Q: What is the target, and where does the binder sit?

A: It is 3-hydroxyacyl-CoA dehydrogenase from Pancrustacea, possibly just one domain of it. The site is mostly helical, with some loops.

Q: The target sequence is: MTHSFGKVIRTPETSDETYGKMMAWGNTIGKTTITCKDTPGFVVNRLLGPYLNEALKMLERGVATAQDIDTAMKLGAGYPMGPFELMDYIGLDTHKIVADGWHRKFPNSHTFRPSEILETMVAEGKLGVKSGEGFYKYDKSSKL

The starting design, an 80-residue minibinder, is: DKFKKLFADFISDFEKISSKKLSKSEALKELKKVFKKMLKRLDEIIKKSDDKEEAEKYAAFFYWIYNYFAEYFRFKYDDQ

In silico complex, binder last:
């Protein structure tokens, strides 16, 4: 594991073997583990939405291409997928619902401001892998 | 890539839940079942993997994304 958050949250939904591997990884690399009653990743995965939204803002500002941002996150932060590939798998319509929900909760937060690119792509039916095109193009015979 | 296919399979199952007329509680219960199935399959892939570093990255990643999909159902059914 090149880098990960050092907090692991146990839930009854996670298999005992997979949970044990996560605890062992935390202990082996010196990370602090936390046992908690909440859903897995409660603290950490609340950052996934803001992360995806910030990637959208970088693209909108012309900081880099979607491909370059994805490559940078995979190599620099160790993510198995960059944010644009991830959104293409999730579905841009799915992410729009999540992003809109956070925006309704925090309407004055710059983090959760609506993304023009996301809104445009959903309106055009560019929903990602399931539609054959999102930030990238996928053929209908794609071997995932 | 076995990990990307596993994630695509999870997304397919997630979308089946989303397309059903379920209550928020029912949808979250179904999500737990599908996510547990994905983690079990991931564990099988990890046991057979020659590239332990890649397997660990995906394991940590899949474990951490669960709440994102739970938030989808909370926002979908949180509408006023």
């Amino acid at each position: 594991m090149t880098h990960s958050f050092g907090k692991v949250i146990r839930t009854p939904e996670t298999s005992d073997e997979t949970y044990g591997k996560m605890m062992a990884w935390g202990n082996t690399i010196g990370k602090t583990t936390i046992t908690c009653k909440d859903t897995p990743g409660f603290v950490v995965n609340r950052l996934l939405g803001p992360y995806l939204n910030e990637a959208l803002k970088m693209l909108e500002r012309g900081v880099a291409t979607a491909q370059d941002i994805d490559t940078a996150m995979k190599l620099g932060a160790g993510y198995p997928m960059g944010p644009f590939e991830l959104m293409d798998y999730i579905g841009l319509d799915t992410h729009k619902i999540v992003a809109d929900g956070w925006h309704r909760k925090f309407p004055n937060s710059h983090t959760f401001r609506p993304s023009e690119i996301l809104e445009t792509m959903v309106a055009e039916g560019k929903l990602g892998v399931k539609s054959g095109e999102g930030f990238y193009k996928y053929d209908k015979s794609s071997k995932l | 890539d076995k990990f990307k296919k596993l994630f695509a399979d999870f997304i397919s199952d997630f979308e089946k839940i989303s397309s059903k007329k379920l209550s928020k509680s029912e949808a979250l219960k179904e999500l737990k079942k599908v996510f547990k199935k994905m983690l079990k399959r991931l564990d099988e892939i990890i046991k057979k993997s020659d590239d332990k570093e890649e397997a660990e990255k995906y394991a940590a990643f899949f474990y951490w994304i669960y709440n994102y999909f739970a938030e989808y159902f909370r926002f979908k059914y949180d509408d006023q």

Are the results experimental?

A: No, all structures and binding outcomes here are computed rather than measured.

Q: What does K5R+K32E do to the binder?

A: Lys5 in helix 1 has no stable target contact, and Lys32 in helix 2 grazes target Glu13. Computed binding holds level, so the start remains the working design. Neither new residue engages the target.

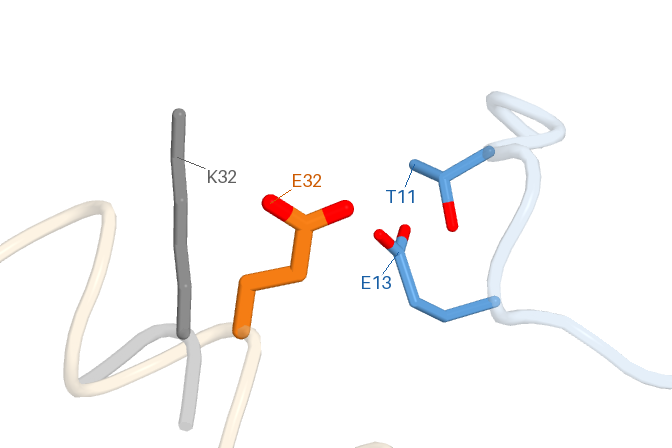
K32E near target Thr11 and Glu13, with the old side chain gray, the new one orange and target residues blue. Dashes in these pictures mark polar contacts in a single prediction; the text follows the consensus of the predictions, so the two can differ.

Q: And K36E+E53D?

A: Lys36 in helix 2 brushes target Pro12, while Glu53 in helix 3 is off the interface. Computed binding barely moves, and neither mutation is kept. Glu36 only skims target Thr18, and Asp53 stays unengaged.

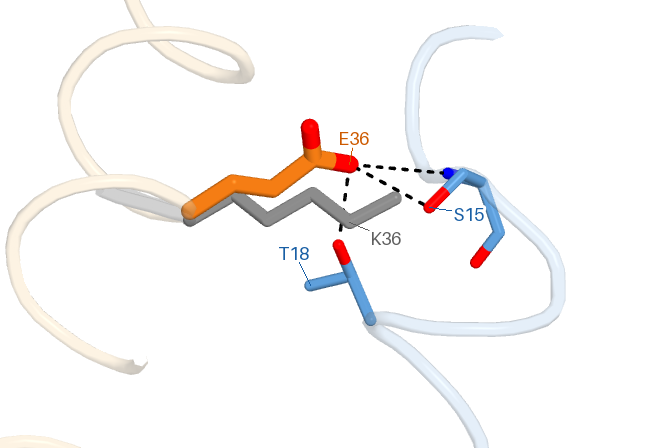
K36E near target Ser15 and Thr18, with the old binder laid onto the new pose.

Q: What about K57N+Y68E, both in helix 3?

A: Lys57 grazes target Gly78 and Pro80. Tyr68 nestles among target Leu48, Leu52, Ile90 and Val98 and hydrogen-bonds to His95. Computed binding goes down. Asn57 keeps the light contacts, while Glu68 retains the hydrogen bond but loses both leucines. A carboxylate probably suits this greasy pocket poorly.

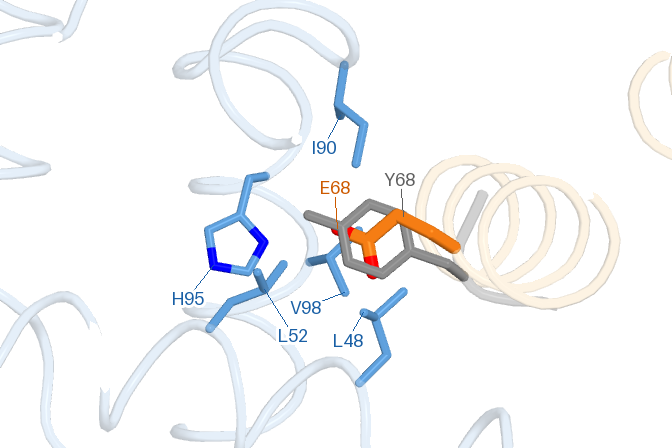
Y68E among target Leu48, Leu52, Ile90, His95 and Val98.

Q: How does F7L+Y66W fare?

A: Phe7 in helix 1 rests on target Met81, Leu86 and Tyr89; Tyr66 in helix 3 has no steady partner. This variant lowers computed binding. Leu7 loses target Leu86, Trp66 reaches target Met22, and helix 1 sheds other contacts as the binder shifts. Neither mutation can be singled out.

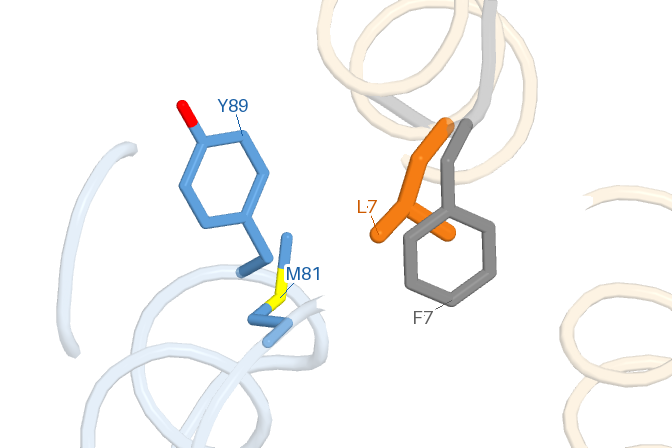
F7L beside target Met81 and Tyr89, with the old binder laid onto the new pose.

Q: And D43R+E56V?

A: Asp43 in helix 2 makes no lasting contact, and Glu56 in helix 3 brushes target Trp25. Computed binding is about the same, so neither is adopted. Both replacements lack a stable target partner.

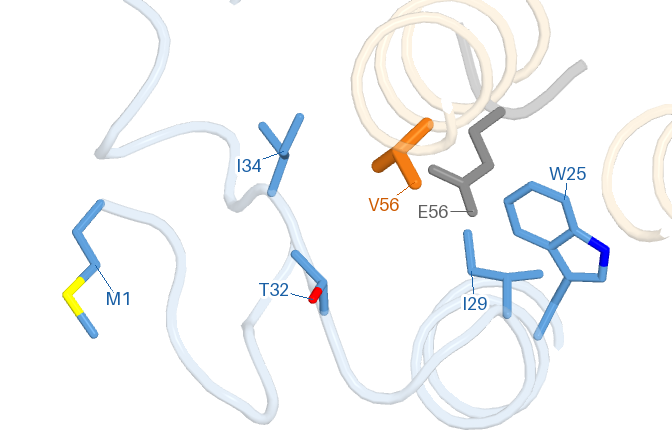
E56V near target Trp25, Ile29 and Thr32.

Q: What happens with K32L+W64F?

A: Lys32 grazes target Glu13, and Trp64 in helix 3 leans on target Val8. Computed binding drops. Leu32 is unengaged, while Phe64 meets target Trp25 and Val44. The binder shifts and its Ile65 loses target Leu48, which may contribute.

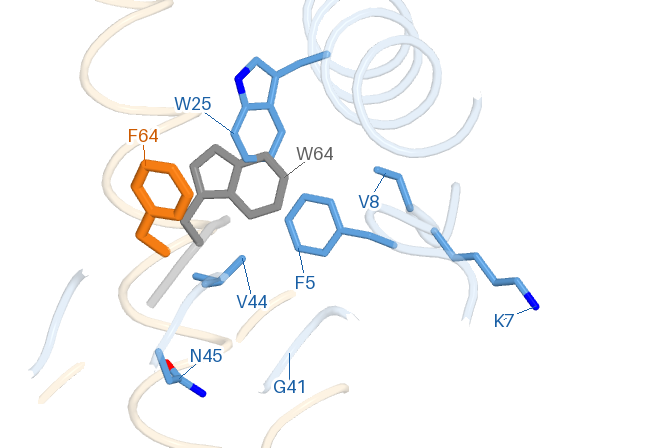
W64F near target Val8, Trp25 and Val44.

Q: And F7W+A8L?

A: Phe7 covers target Met81, Leu86 and Tyr89, and neighboring Ala8 also touches that tyrosine. Computed binding goes down sharply. Trp7 keeps only target Tyr89, while Leu8 meets it and Val129. Two bulkier neighbors may keep helix 1 from settling.

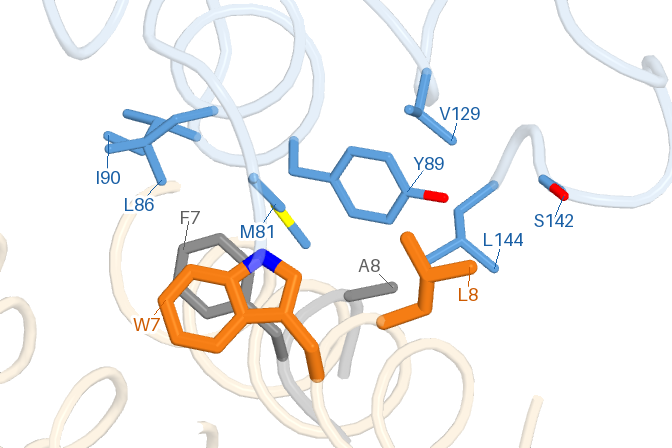
F7W+A8L near target Met81, Leu86, Tyr89 and Val129.

Q: What about D1L+W64I?

A: Asp1, at the chain's start, has no target partner, and Trp64 touches target Val8. The result is lower computed binding. Leu1 stays free, and Ile64 moves to target Val44, so losing the tryptophan seems the likelier cause.

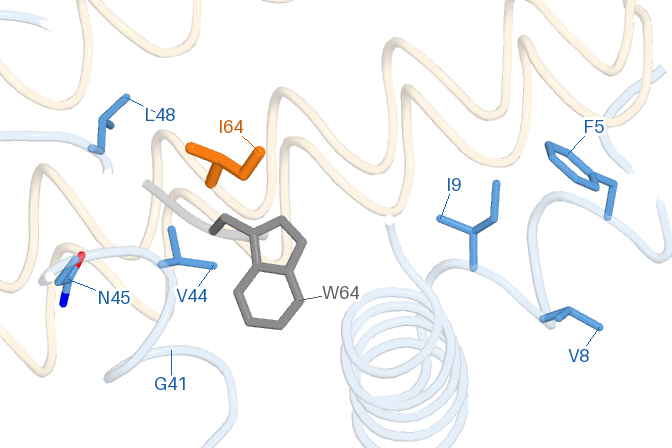
W64I near target Val8, Val44 and Leu48.

Q: And E71Q+Y72F, in helix 3?

A: Glu71 hydrogen-bonds to target Trp102, and Tyr72 lies against target Thr94, Ile97 and Val98. Computed binding is essentially unchanged, and the working design stays. Gln71 keeps its contact without the bond, and Phe72 keeps the same partners, suggesting that bond and the tyrosine hydroxyl matter little.

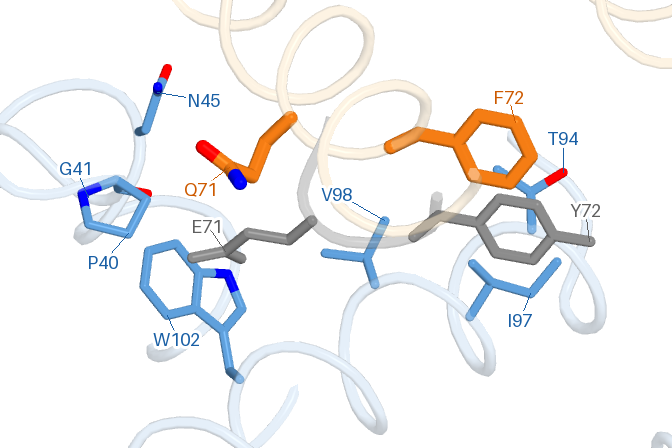
E71Q+Y72F near target Thr94, Ile97, Val98 and Trp102.

Q: What does W64I+F75M do?

A: Trp64 touches target Val8, while Phe75, late in helix 3, contacts target Val98, Gly101, Trp102 and Lys105. Computed binding falls. Ile64 meets target Val44 and Leu48, and Met75 loses target Val98. Giving up both broad rings probably loosens the fit.

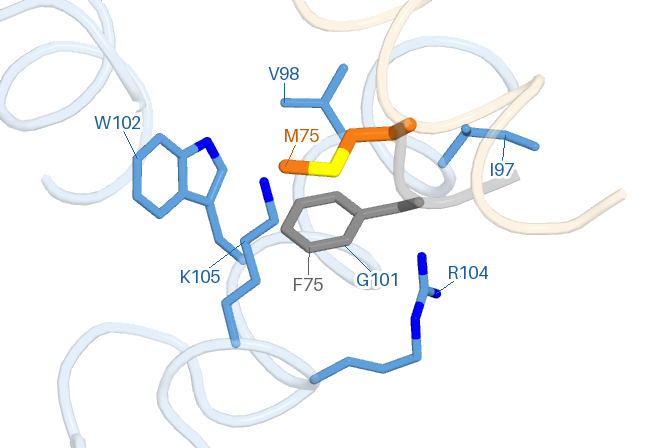
F75M near target Val98, Gly101, Trp102 and Lys105.

Q: And Y58W+D78E?

A: Tyr58 in helix 3 rests on target Pro80, and Asp78 in the tail has no steady partner. Computed binding goes up, and this becomes the working design. Trp58 spans target Pro80 and Met81, and Glu78 forms a salt bridge with target Arg104. The wider ring, the longer acid or both could be responsible.

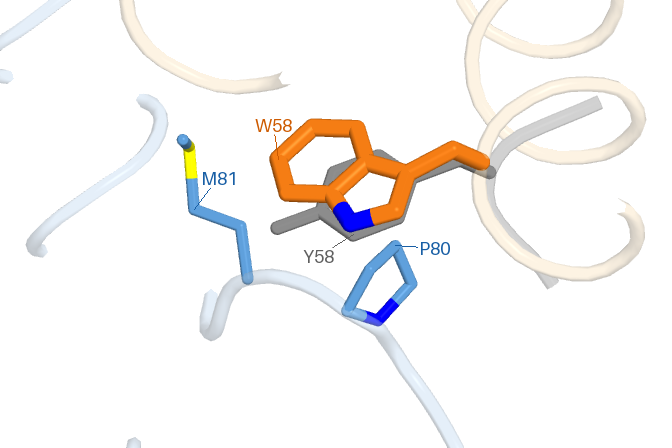
Y58W beside target Pro80 and Met81.

Q: On that background, what about F7L+A60Y?

A: Phe7 still contacts target Met81, Leu86 and Tyr89, and Ala60 in helix 3 is unengaged. Computed binding rises, and both mutations join the working design. Leu7 loses target Leu86, while Tyr60 reaches target Met22. Since F7L also appears in a losing variant, the tyrosine's added packing is a plausible cause, though it is not isolated.

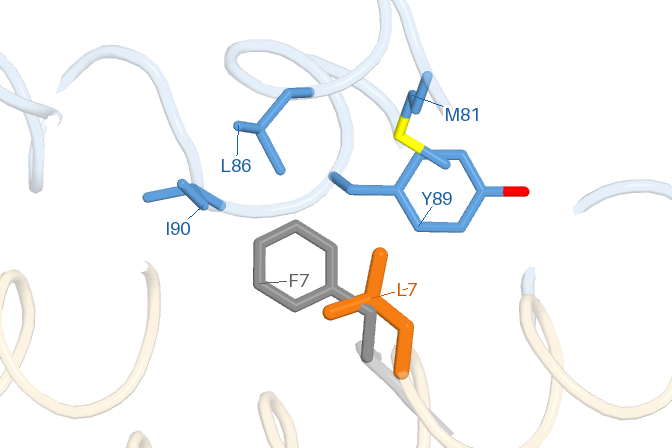
F7L near target Met81, Leu86, Tyr89 and Ile90.

Q: How does F61Y+W64D fare?

A: Phe61 in helix 3 touches target Pro80, Met81 and Leu86. Trp64 now sits among target Phe5, Arg46, Leu47, Leu48, Tyr51 and Tyr79. Computed binding stays about level, and the pair is not kept. Tyr61 adds target Tyr79 and a hydrogen bond to Met81's backbone, while Asp64 makes a salt bridge with target Arg46. These may offset the lost tryptophan packing.

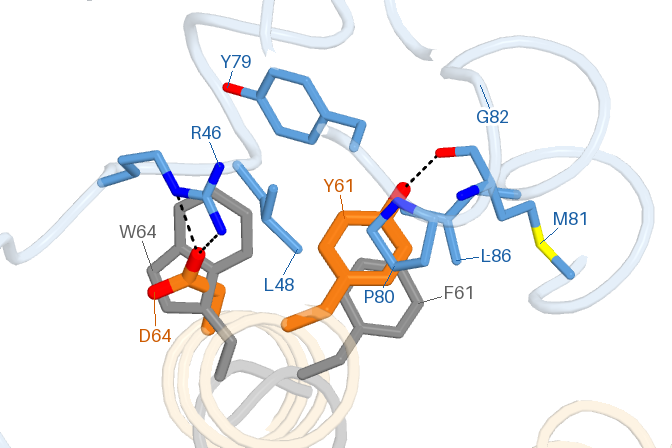
F61Y+W64D near target Arg46, Leu48, Tyr79 and Met81.

Q: And I65R+Y68L?

A: Ile65 in helix 3 touches target Leu48, and Tyr68 fills its pocket beside target His95. Computed binding falls steeply. Arg65 lies against target Leu86 and Ile90, while Leu68 keeps only target Ile90 and Val98. A charge on nonpolar surface and an underfilled pocket without its hydrogen bond could both hurt.

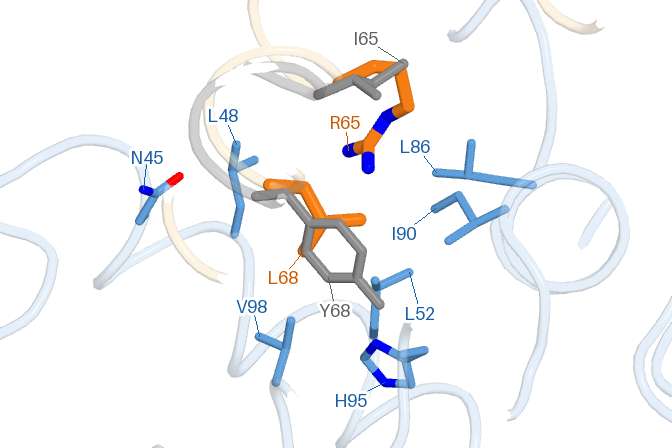
I65R+Y68L near target Leu48, Leu86, Ile90 and His95.

Q: What about I46R+Y68W?

A: Ile46 in helix 2 rests on target Trp25, and Tyr68 occupies the same pocket. There is a large drop in computed binding. Trp68 retains the tyrosine's partners and hydrogen bond, while Arg46 leaves target Trp25 for Tyr19 and a salt bridge with Asp16. Lost nonpolar packing or the bulkier ring may be responsible, but the contacts don't settle it.

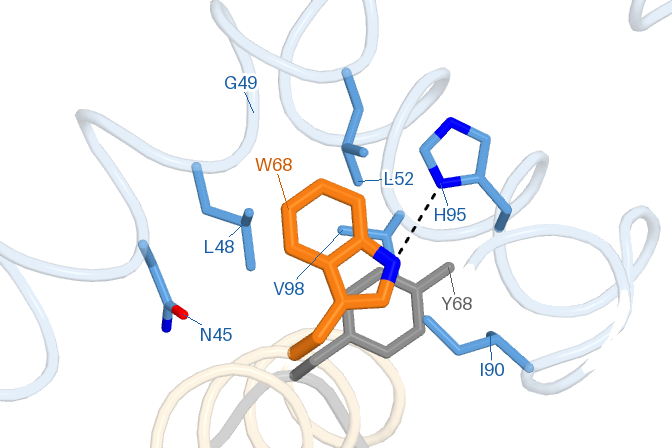
Y68W among target Leu48, Leu52, Ile90, His95 and Val98.

Q: And I11L+L39I?

A: Ile11 in helix 1 contacts target Tyr89 and Ile90; Leu39 in helix 2 contacts target Lys21 and Trp25. Computed binding goes far down. Leu11 keeps its partners, Ile39 trades target Trp25 for Met22, and binder Tyr68 loses target Gly49 and Leu52. Altered branching may disturb how the helices seat.

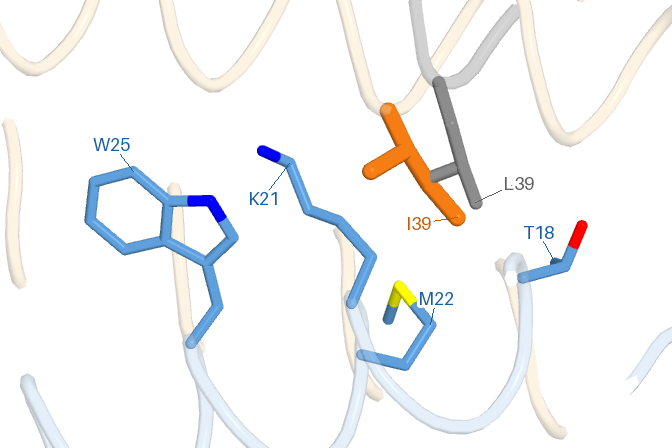
L39I near target Thr18, Lys21, Met22 and Trp25.

Q: What does E56L+F75M do?

A: Glu56 now touches target Ile29 and Lys31, and Phe75 touches target Val98, Gly101 and Trp102. Computed binding declines. Leu56 gains target Phe5, Trp25 and Gly26 but leaves Lys31. Met75 again loses target Val98, hinting that the ring matters, though it never changes alone.

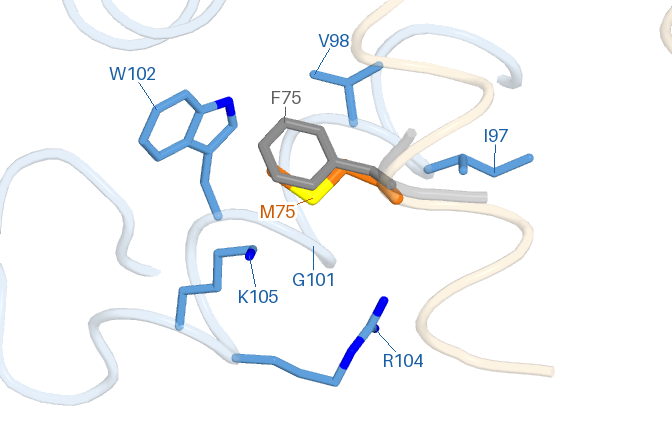
F75M near target Val98, Gly101, Trp102 and Lys105.

Q: Which design is best overall?

A: The one carrying F7L+Y58W+A60Y+D78E, with computed binding far above the start and a confidently predicted interface. Its sequence is: DKFKKLLADFISDFEKISSKKLSKSEALKELKKVFKKMLKRLDEIIKKSDDKEEAEKWAYFFYWIYNYFAEYFRFKYEDQ

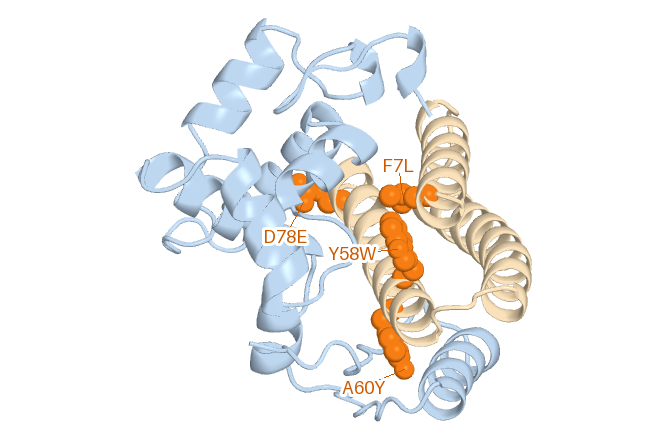
The final complex, with the target pale blue, the binder pale orange and side chains that differ from the start as orange spheres.

Q: What does this target want from a binder?

A: The predictions favor an aromatic-rich helix 3. Tyr68 fills the pocket at target Leu48, Leu52 and His95, Trp58 and Phe61 cover target Pro80 and Met81, and Tyr60 meets target Met22. Phe75 and either tyrosine or phenylalanine at 72 lie along target Val98. Position 64 appears to prefer tryptophan to smaller nonpolar residues, though aspartate is tolerated alongside Tyr61.

Around that core, they favor binder Leu7 and Ile11 on target Tyr89, binder Leu39 and Ile46 on target Trp25, and binder Glu78 reaching target Arg104. With the caution that every mutation comes in a pair, they argue against charge at binder positions 46, 65 and 68, resizing Tyr68, enlarging 7 and 8 together, and swapping the branching at 11 and 39.